User: The target is DNA polymerase subunit beta from Candidatus Desantisbacteria, possibly just one domain of it.

Target sequence: MKDISIIKNENILEIVLEVAKKLENIFKNRLKNVILYGSYARGNYNKESDIDVMALVDISNEELSKYYGIVVDAIFDLEIEHGIIISVIKKNYQDYNKYLNILPFYKNVYNEGINIYGRN

Starting nanobody, numbered sequentially along the chain: QVQLQESGGGLVQAGDSLRLSCAASGRTDSIKRAGWFRQAPGKEREFVAASHSGTFYADSVKGRFTISRNNAKNTVYLQMNSLKPEDTAVYYCVALVRRSGGTLSLKGYDGYWGQGTQVTVSS

Predicted starting complex, target first:
Amino acid sequence: MKDISIIKNENILEIVLEVAKKLENIFKNRLKNVILYGSYARGNYNKESDIDVMALVDISNEELSKYYGIVVDAIFDLEIEHGIIISVIKKNYQDYNKYLNILPFYKNVYNEGINIYGRN
Amino acid sequence: QVQLQESGGGLVQAGDSLRLSCAASGRTDSIKRAGWFRQAPGKEREFVAASHSGTFYADSVKGRFTISRNNAKNTVYLQMNSLKPEDTAVYYCVALVRRSGGTLSLKGYDGYWGQGTQVTVSS
């Protein structure tokens, strides 16, 4: 997975760091990674493109469903401030690693993604 | 350039319903995302509901409030059922509106806040 140093646009870097900070405040030490993926990670975005983020969390997928509202709340302020759409997907850390070579979506996130937070 | 105007607030009794509306005026651009926040006297502004690829609600209003949109009218609604005295607040509409004219910046949208509408729920 690519390192955060590959992000050259200062505005994008600021936004993804703020997203990671919001997620860290919610999940604390259970937050394992924040991964930028999609068009912003590939570098082929336009002004209507979403910033796509995956959060890998040491919380079961069943329990993660309880966090949808609090994550939306935290992220919506950033969207209003920066005038951009931010889509956050939360996944169990162990499931991601277990199925990384099986599920095409996880494989694509790994191959094109930029690690914003946590161990690469 | 764009103004958000809330309407539908008022004084009601506990258990009553209200429907808030938030209309965009000025440019005729589409609302991409919308939401409602509220602020009670002496308290911080808090999230109520958001319309995104789905709908999201604060725990205190789940099952009682419903957010909806009419894109053709650039209008966002908040249906509030089973109102409680704790719901008393100024309710603010917020929206991300697509920019017209293709700016040079990364921003494809502008964020706007309404002026607020008072909802008072008496016991």
């Amino acid at each position: 997975m690519k390192d955060i140093s590959i992000i050259k646009n200062e505005n994008i870097l600021e936004i993804v760091l703020e997203v990671a900070k919001k997620l860290e405040n919610i999940f604390k030490n259970r937050l394992k990674n924040v991964i930028l993926y999609g068009s912003y990670a590939r570098g082929n975005y336009n002004k209507e493109s979403d910033i796509d983020v995956m959060a890998l969390v040491d919380i079961s997928n069943e329990e993660l469903s309880k966090y949808y509202g609090i994550v939306v709340d935290a992220i919506f302020d950033l969207e209003i401030e920066h005038g951009i759409i931010i889509s956050v997907i939360k996944k169990n850390y162990q499931d991601y690693n277990k199925y990384l070579n099986i599920l095409p979506f996880y494989k694509n996130v790994y191959n094109e993604g930029i690690n914003i937070y946590g161990r690469n | 350039q764009v103004q958000l105007q809330e309407s539908g607030g008022g004084l009601v009794q506990a258990g009553d319903s209200l429907r808030l509306s938030c209309a965009a005026s000025g440019r005729t651009d589409s609302i991409k995302r919308a939401g409602w926040f509220r602020q009670a006297p002496g308290k911080e502004r808090e999230f109520v509901a958001a319309s995104h690829s789905g709908t999201f609600y604060a725990d205190s209003v789940k099952g009682r409030f419903t957010i909806s949109r009419n894109n053709a009218k650039n209008t966002v609604y908040l249906q509030m059922n089973s109102l409680k005295p704790e719901d008393t607040a100024v309710y603010y509409c917020v929206a991300l509106v697509r920019r017209s004219g293709g700016t040079l910046s990364l921003k494809g949208y502008d964020g706007y806040w309404g002026q607020g509408t008072q909802v008072t729920v008496s016991s």

Expert: Every structure and binding outcome discussed here is a computational prediction, with none measured.

User: The binder's G111, in CDR3, just grazes the target's I80. What does G111A do?

Expert: This design is predicted to bind much more tightly and becomes the reference. Alanine still only grazes I80, but the binder's F37 now meets I80, and its F47 and L96 meet the target's F76, while its K107 leaves the target's H82. The small methyl group may stiffen the loop and settle these hydrophobic neighbours.

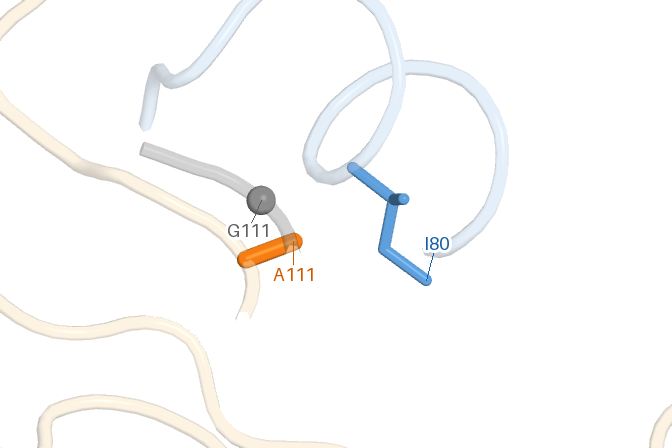
G111A beside the target's I80, with the old side chain in gray, the new one in orange and target residues in blue. Throughout, dashed lines are the polar contacts of just the one model drawn; the description keeps to bonds found in a majority of the models.

User: In CDR2, H52 rests against the target's V72 and F76. How does H52I fare?

Expert: It is predicted to bind more weakly, so H52 stays. Isoleucine loses F76 and only brushes V72. A flat ring probably fits against F76 better than a branched chain does.

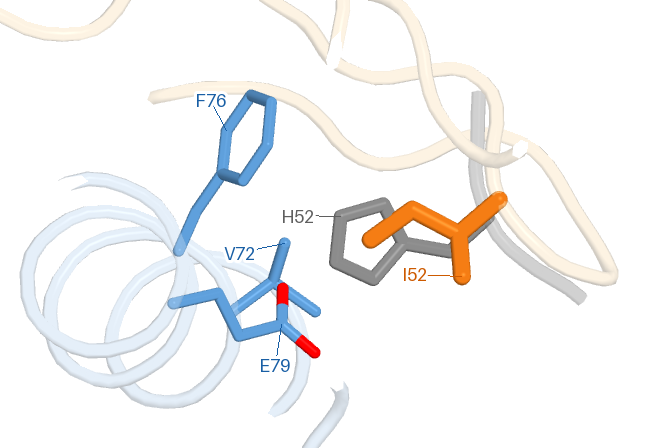
H52I with the target's V72, F76 and E79.

User: What about A34T in CDR1, where the alanine has slight contact with the target's F76?

Expert: The prediction is much tighter binding, and A34T joins G111A in the reference. Threonine's contact with F76 is just as slight, so the contacts do not explain the gain.

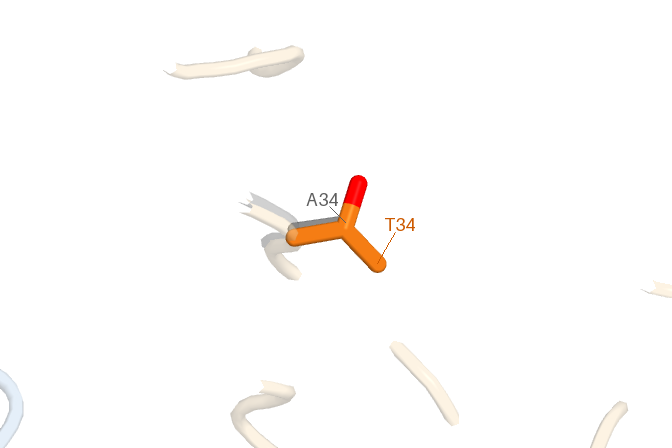
A34T, with no target residue close enough to be drawn.

User: L96 in CDR3 lies against the target's F76, E79 and I80. What happens with L96N?

Expert: The design is predicted to bind much more weakly, and leucine is kept. Asparagine only skims the target's F76 and I85, and the binder's F37, F47 and A50 lose contacts with I80 or F76. New polar bonds to the target's D50, D73 and D77 do not compensate. A polar amide likely disrupts this hydrophobic cluster.

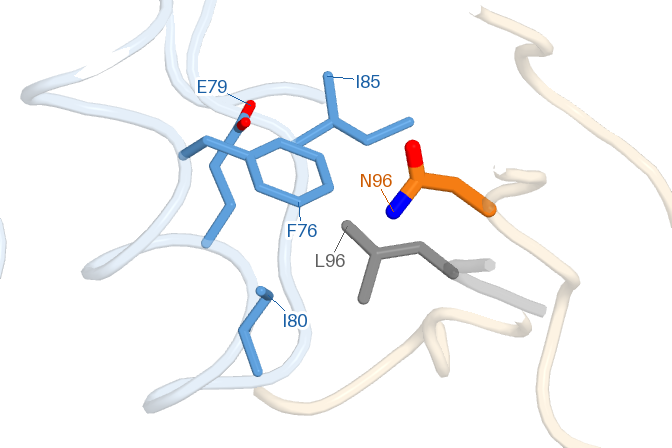
L96N among the target's F76, E79, I80 and I85.

User: With A34T in place, the binder's H52 sits against the target's F76. What does H52I do in this setting?

Expert: Here it is predicted to bind much more weakly, and the reference stands. Isoleucine again makes only a glancing contact with the target's V72, and the binder's L106 loses the target's Y45. Both results suggest that the ring's contact with F76 matters.

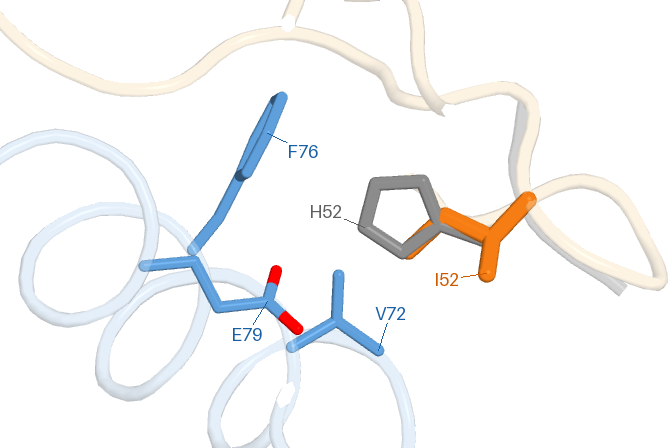
H52I in the A34T background, near the target's V72, F76 and E79.

User: L106 in CDR3 reaches the target's N11, I12, Y40 and Y45. How does L106I compare?

Expert: Predicted binding is about the same, so the reference keeps leucine. Isoleucine retains N11 and Y45 but gives up I12 and Y40, which suggests that those two contacts contribute little.

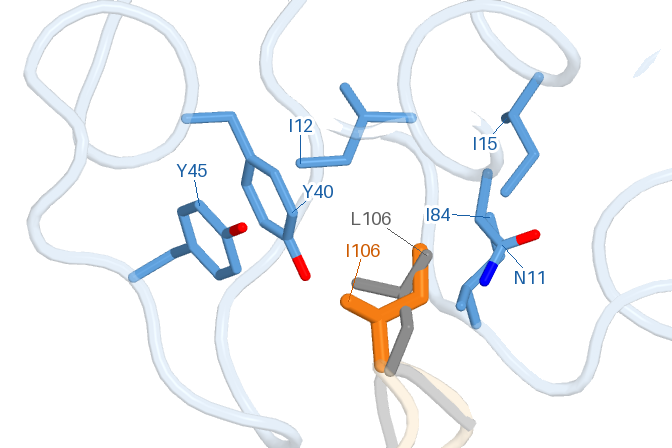
L106I near the target's N11, I12, Y40 and Y45.

User: The binder's A111 lightly touches the target's I80. What about A111I?

Expert: That design is predicted to bind much more weakly and is dropped. No reliable binding arrangement emerges, so there are no new contacts to describe. The position probably has room for a methyl group but not for a bulky, branched side chain.

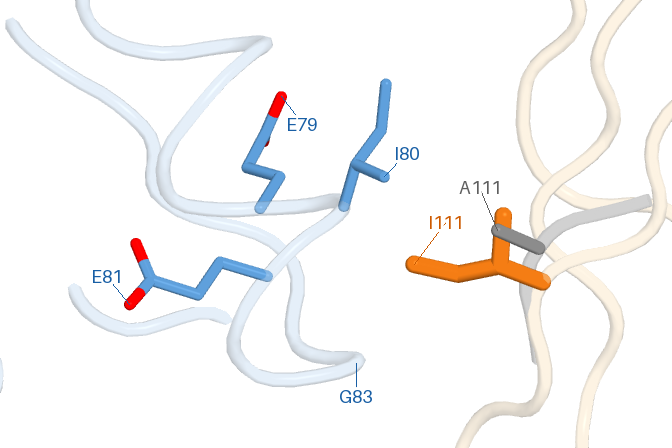
A111I beside the target's E79, I80, E81 and G83.

User: A50 in CDR2 contacts the target's F76, and the backbone of G101 in CDR3 hydrogen-bonds to the target's K47. What comes of A50P+G101N?

Expert: Much weaker binding is predicted, and neither edit is kept. Proline finds no consistent partner, and asparagine only brushes K47. The binder's A111 moves closer against the target's I80, but its F37, H52 and Y-shaped cluster of neighbouring rings loosens: F37 loses I80, H52 loses F76 and F56 loses V72. Proline may distort the backbone under these contacts, though either edit could be responsible.

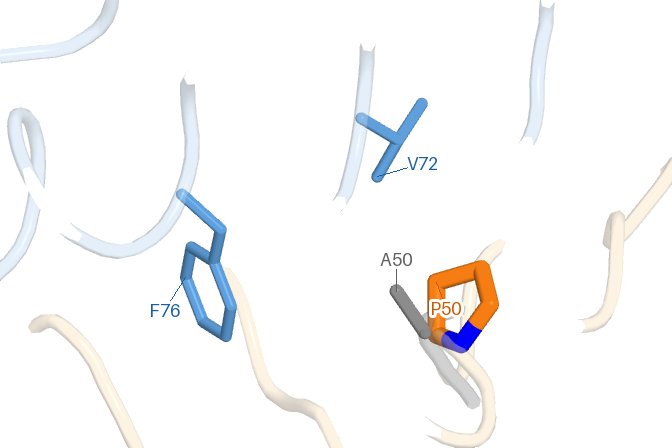
A50P with the target's V72 and F76.

User: And L106S, replacing the leucine that lies against the target's N11, I12, Y40 and Y45?

Expert: It is predicted to bind about as tightly as the reference, which stays. Serine gives up all four contacts and just grazes the target's K47, whose hydrogen bond passes from the binder's G101 to its T103. This patch seems dispensable, or the loop may adjust to make up for it.

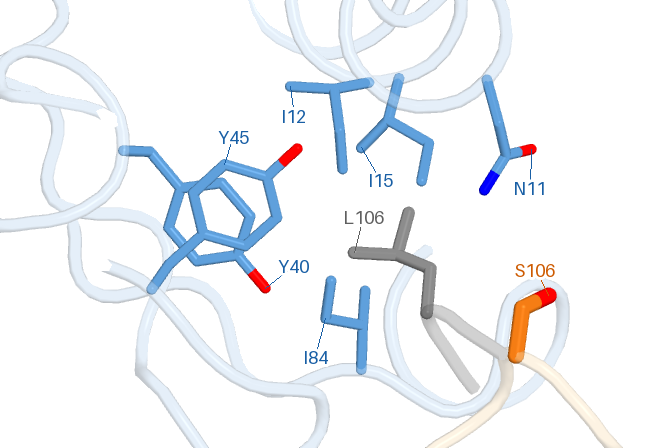
L106S near the target's N11, I12, Y40 and Y45.

User: G35 in CDR1 skims the target's F76, and the binder's A50 rests on it. What does G35A+A50S do?

Expert: The pair is predicted to bind much more weakly and is not carried forward. A35 has no stable target contact, and S50 only brushes the target's Y68. The binder's F47 and H52 lose F76, and its F37 loses the target's I80, though A111 settles against I80 and R45 forms a salt bridge with the target's D77. Added bulk or polarity may displace F76, but the edits cannot be separated.

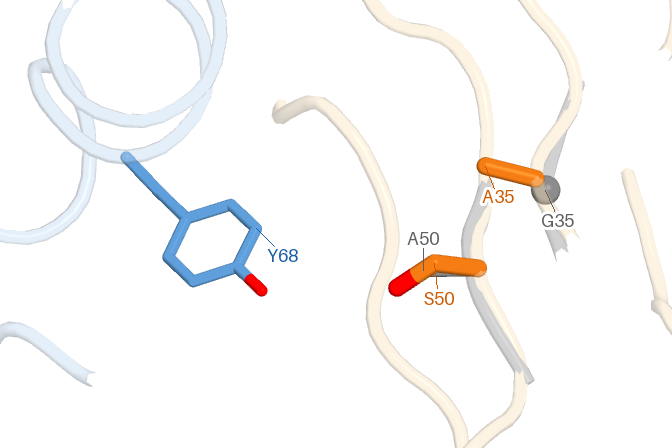
G35A+A50S near the target's Y68, with the old binder laid onto the new pose.

User: R33 in CDR1 lies along the target's F76 and I85 and forms a salt bridge with E79. The binder's L96 contacts F76, E79 and I80. How about R33Y+L96E?

Expert: This design is predicted to bind much more weakly, with no dependable placement on the target, and is discarded. Tyrosine cannot form the salt bridge, and glutamate would put a negative charge in a hydrophobic patch beside E79. Either could account for the loss.

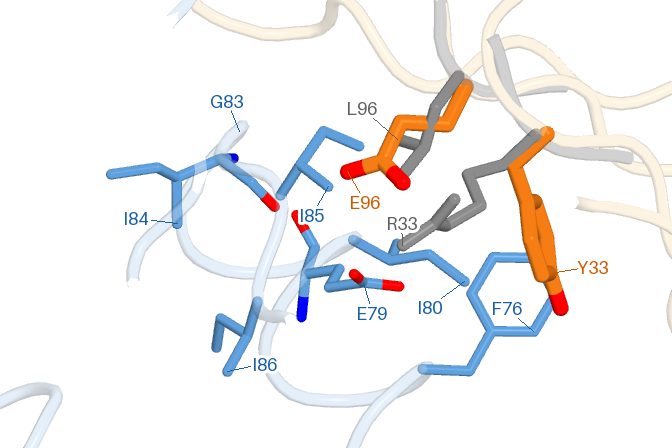
R33Y+L96E laid onto the earlier design's pose, near the target's F76, E79, I80 and I85.

User: R33H+G35L changes the same arginine, along with the glycine that skims the target's F76. What is the result?

Expert: Binding is predicted to be much weaker, so the reference holds. The binder's position on the target is too uncertain to read contacts from. Histidine is shorter and mostly uncharged, so it probably cannot replace the bridge to the target's E79, while leucine may crowd F76.

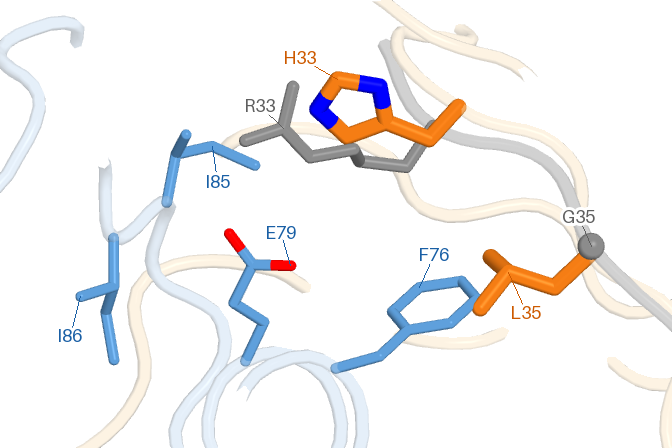
R33H+G35L laid onto the earlier design's pose, near the target's F76, E79, I85 and I86.

User: V94 in CDR3 sits against the target's F76 and I80, and the binder's R33 still pairs with the target's E79. What about R33L+V94Q?

Expert: It is predicted to bind much more weakly and is set aside. No trustworthy complex emerges. Leucine removes the charge facing E79, and glutamine brings a longer, polar group to a hydrophobic spot, so both are plausible causes.

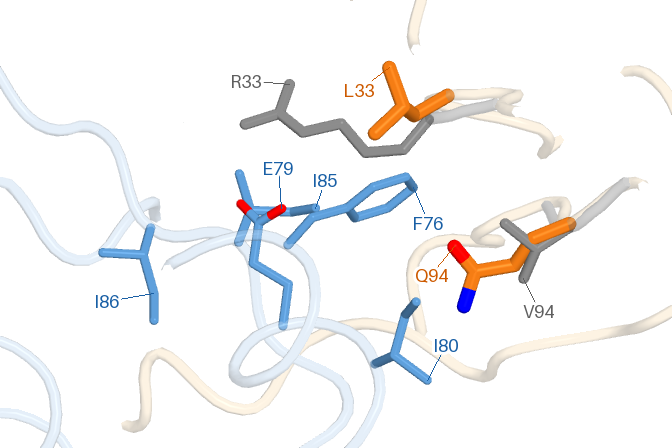
R33L+V94Q laid onto the earlier design's pose, near the target's F76, E79, I80 and I85.

User: F56 in CDR2 rests on the target's Y68 and V72, while L104 in CDR3 has no consistent target contact. How does F56Y+L104Y do?

Expert: This design is predicted to bind more tightly, and both edits enter the reference. Y56 keeps the same two partners, and Y104 still makes no lasting contact. Tyrosine preserves the aromatic ring at 56, but the contacts reveal neither why the pair helps nor which edit matters.

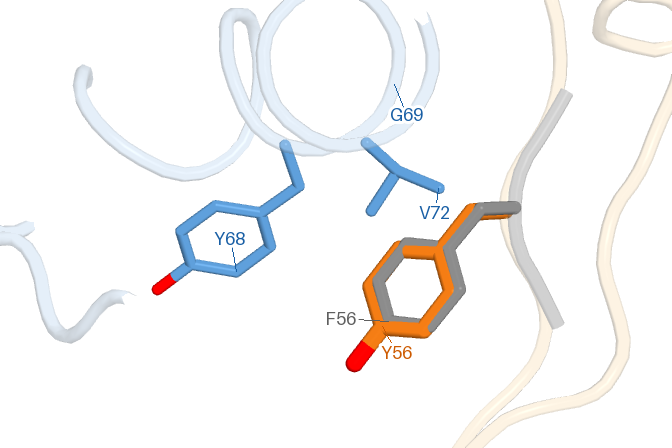
F56Y with the target's Y68, G69 and V72.

User: The binder's L106 now contacts the target's N11, I12 and Y40. What does L106R change?

Expert: Predicted binding is essentially unchanged, and leucine remains. Arginine only grazes the target's N11 and K47. The binder also loses the salt bridge from R98 to the target's E48 and the hydrogen bond from G101 to K47. As with isoleucine and serine, the contacts of this stretch of CDR3 appear to count for little.

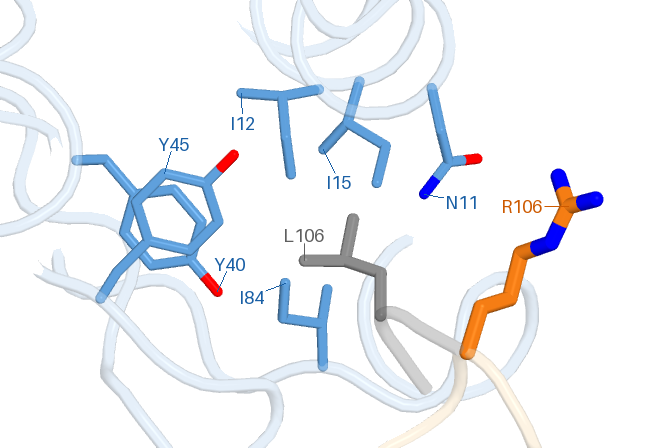
L106R near the target's N11, I12, Y40 and Y45.

User: R33G+Y56F changes the arginine that meets the target's F76, E79 and I85, and the tyrosine on its Y68 and V72. What follows?

Expert: Much weaker binding is predicted, with no credible docked arrangement, so neither edit is kept. Earlier designs have well-defined interfaces with F56, which points toward the loss of the arginine's charge and long side chain, although R33G is never tested alone.

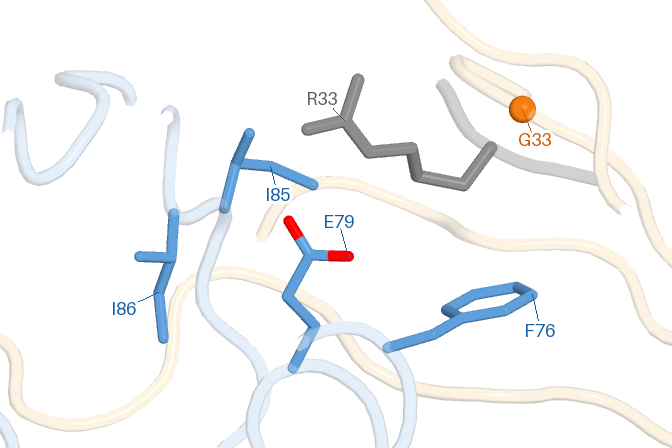
R33G laid onto the earlier design's pose, near the target's F76, E79, I85 and I86.

User: Which design is best overall?

Expert: The one carrying A34T+F56Y+L104Y+G111A. It is predicted to bind much more tightly than the starting nanobody, and its modelled interface is confident.

Its sequence is: QVQLQESGGGLVQAGDSLRLSCAASGRTDSIKRTGWFRQAPGKEREFVAASHSGTYYADSVKGRFTISRNNAKNTVYLQMNSLKPEDTAVYYCVALVRRSGGTYSLKGYDAYWGQGTQVTVSS

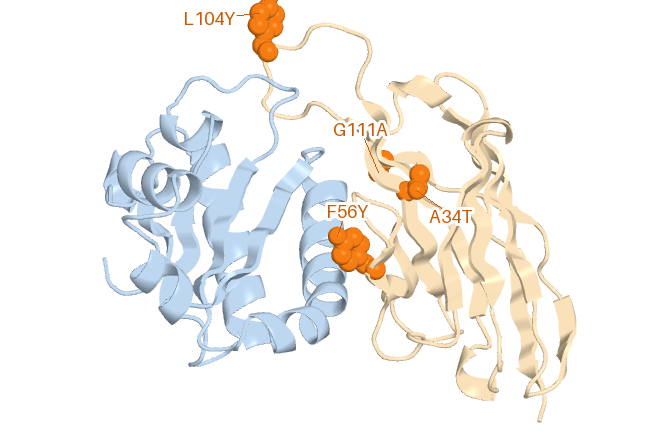
The whole final complex, with the target in pale blue, the binder in pale orange and the side chains that differ from the start as orange spheres.

User: What does this target want from a binder?

Expert: The predictions favor a close, largely hydrophobic fit around the target's helical F76 and I80. The binder supplies rings at F37, F47, H52 and W113, aliphatic side chains at V94 and L96, and a small one at A50. Its R33 pairs with the target's E79, and every design replacing it is predicted to bind much more weakly, though always with a second edit present. On the flanks, the binder's Y56 covers the target's Y68 and V72, and the backbones of its G108 and Y109 hydrogen-bond to the target's G83.

Alanine is favored at binder position 111 and threonine at 34, despite their light contacts, as are the tyrosines at 56 and 104 taken together. Position 106 tolerates hydrophobic, polar and charged side chains. The predictions argue against asparagine at 96 and isoleucine at 52 or 111. On the less certain evidence of paired edits, they also disfavor enlarging G35, putting proline or serine at 50, and adding polarity at 94 or charge at 96.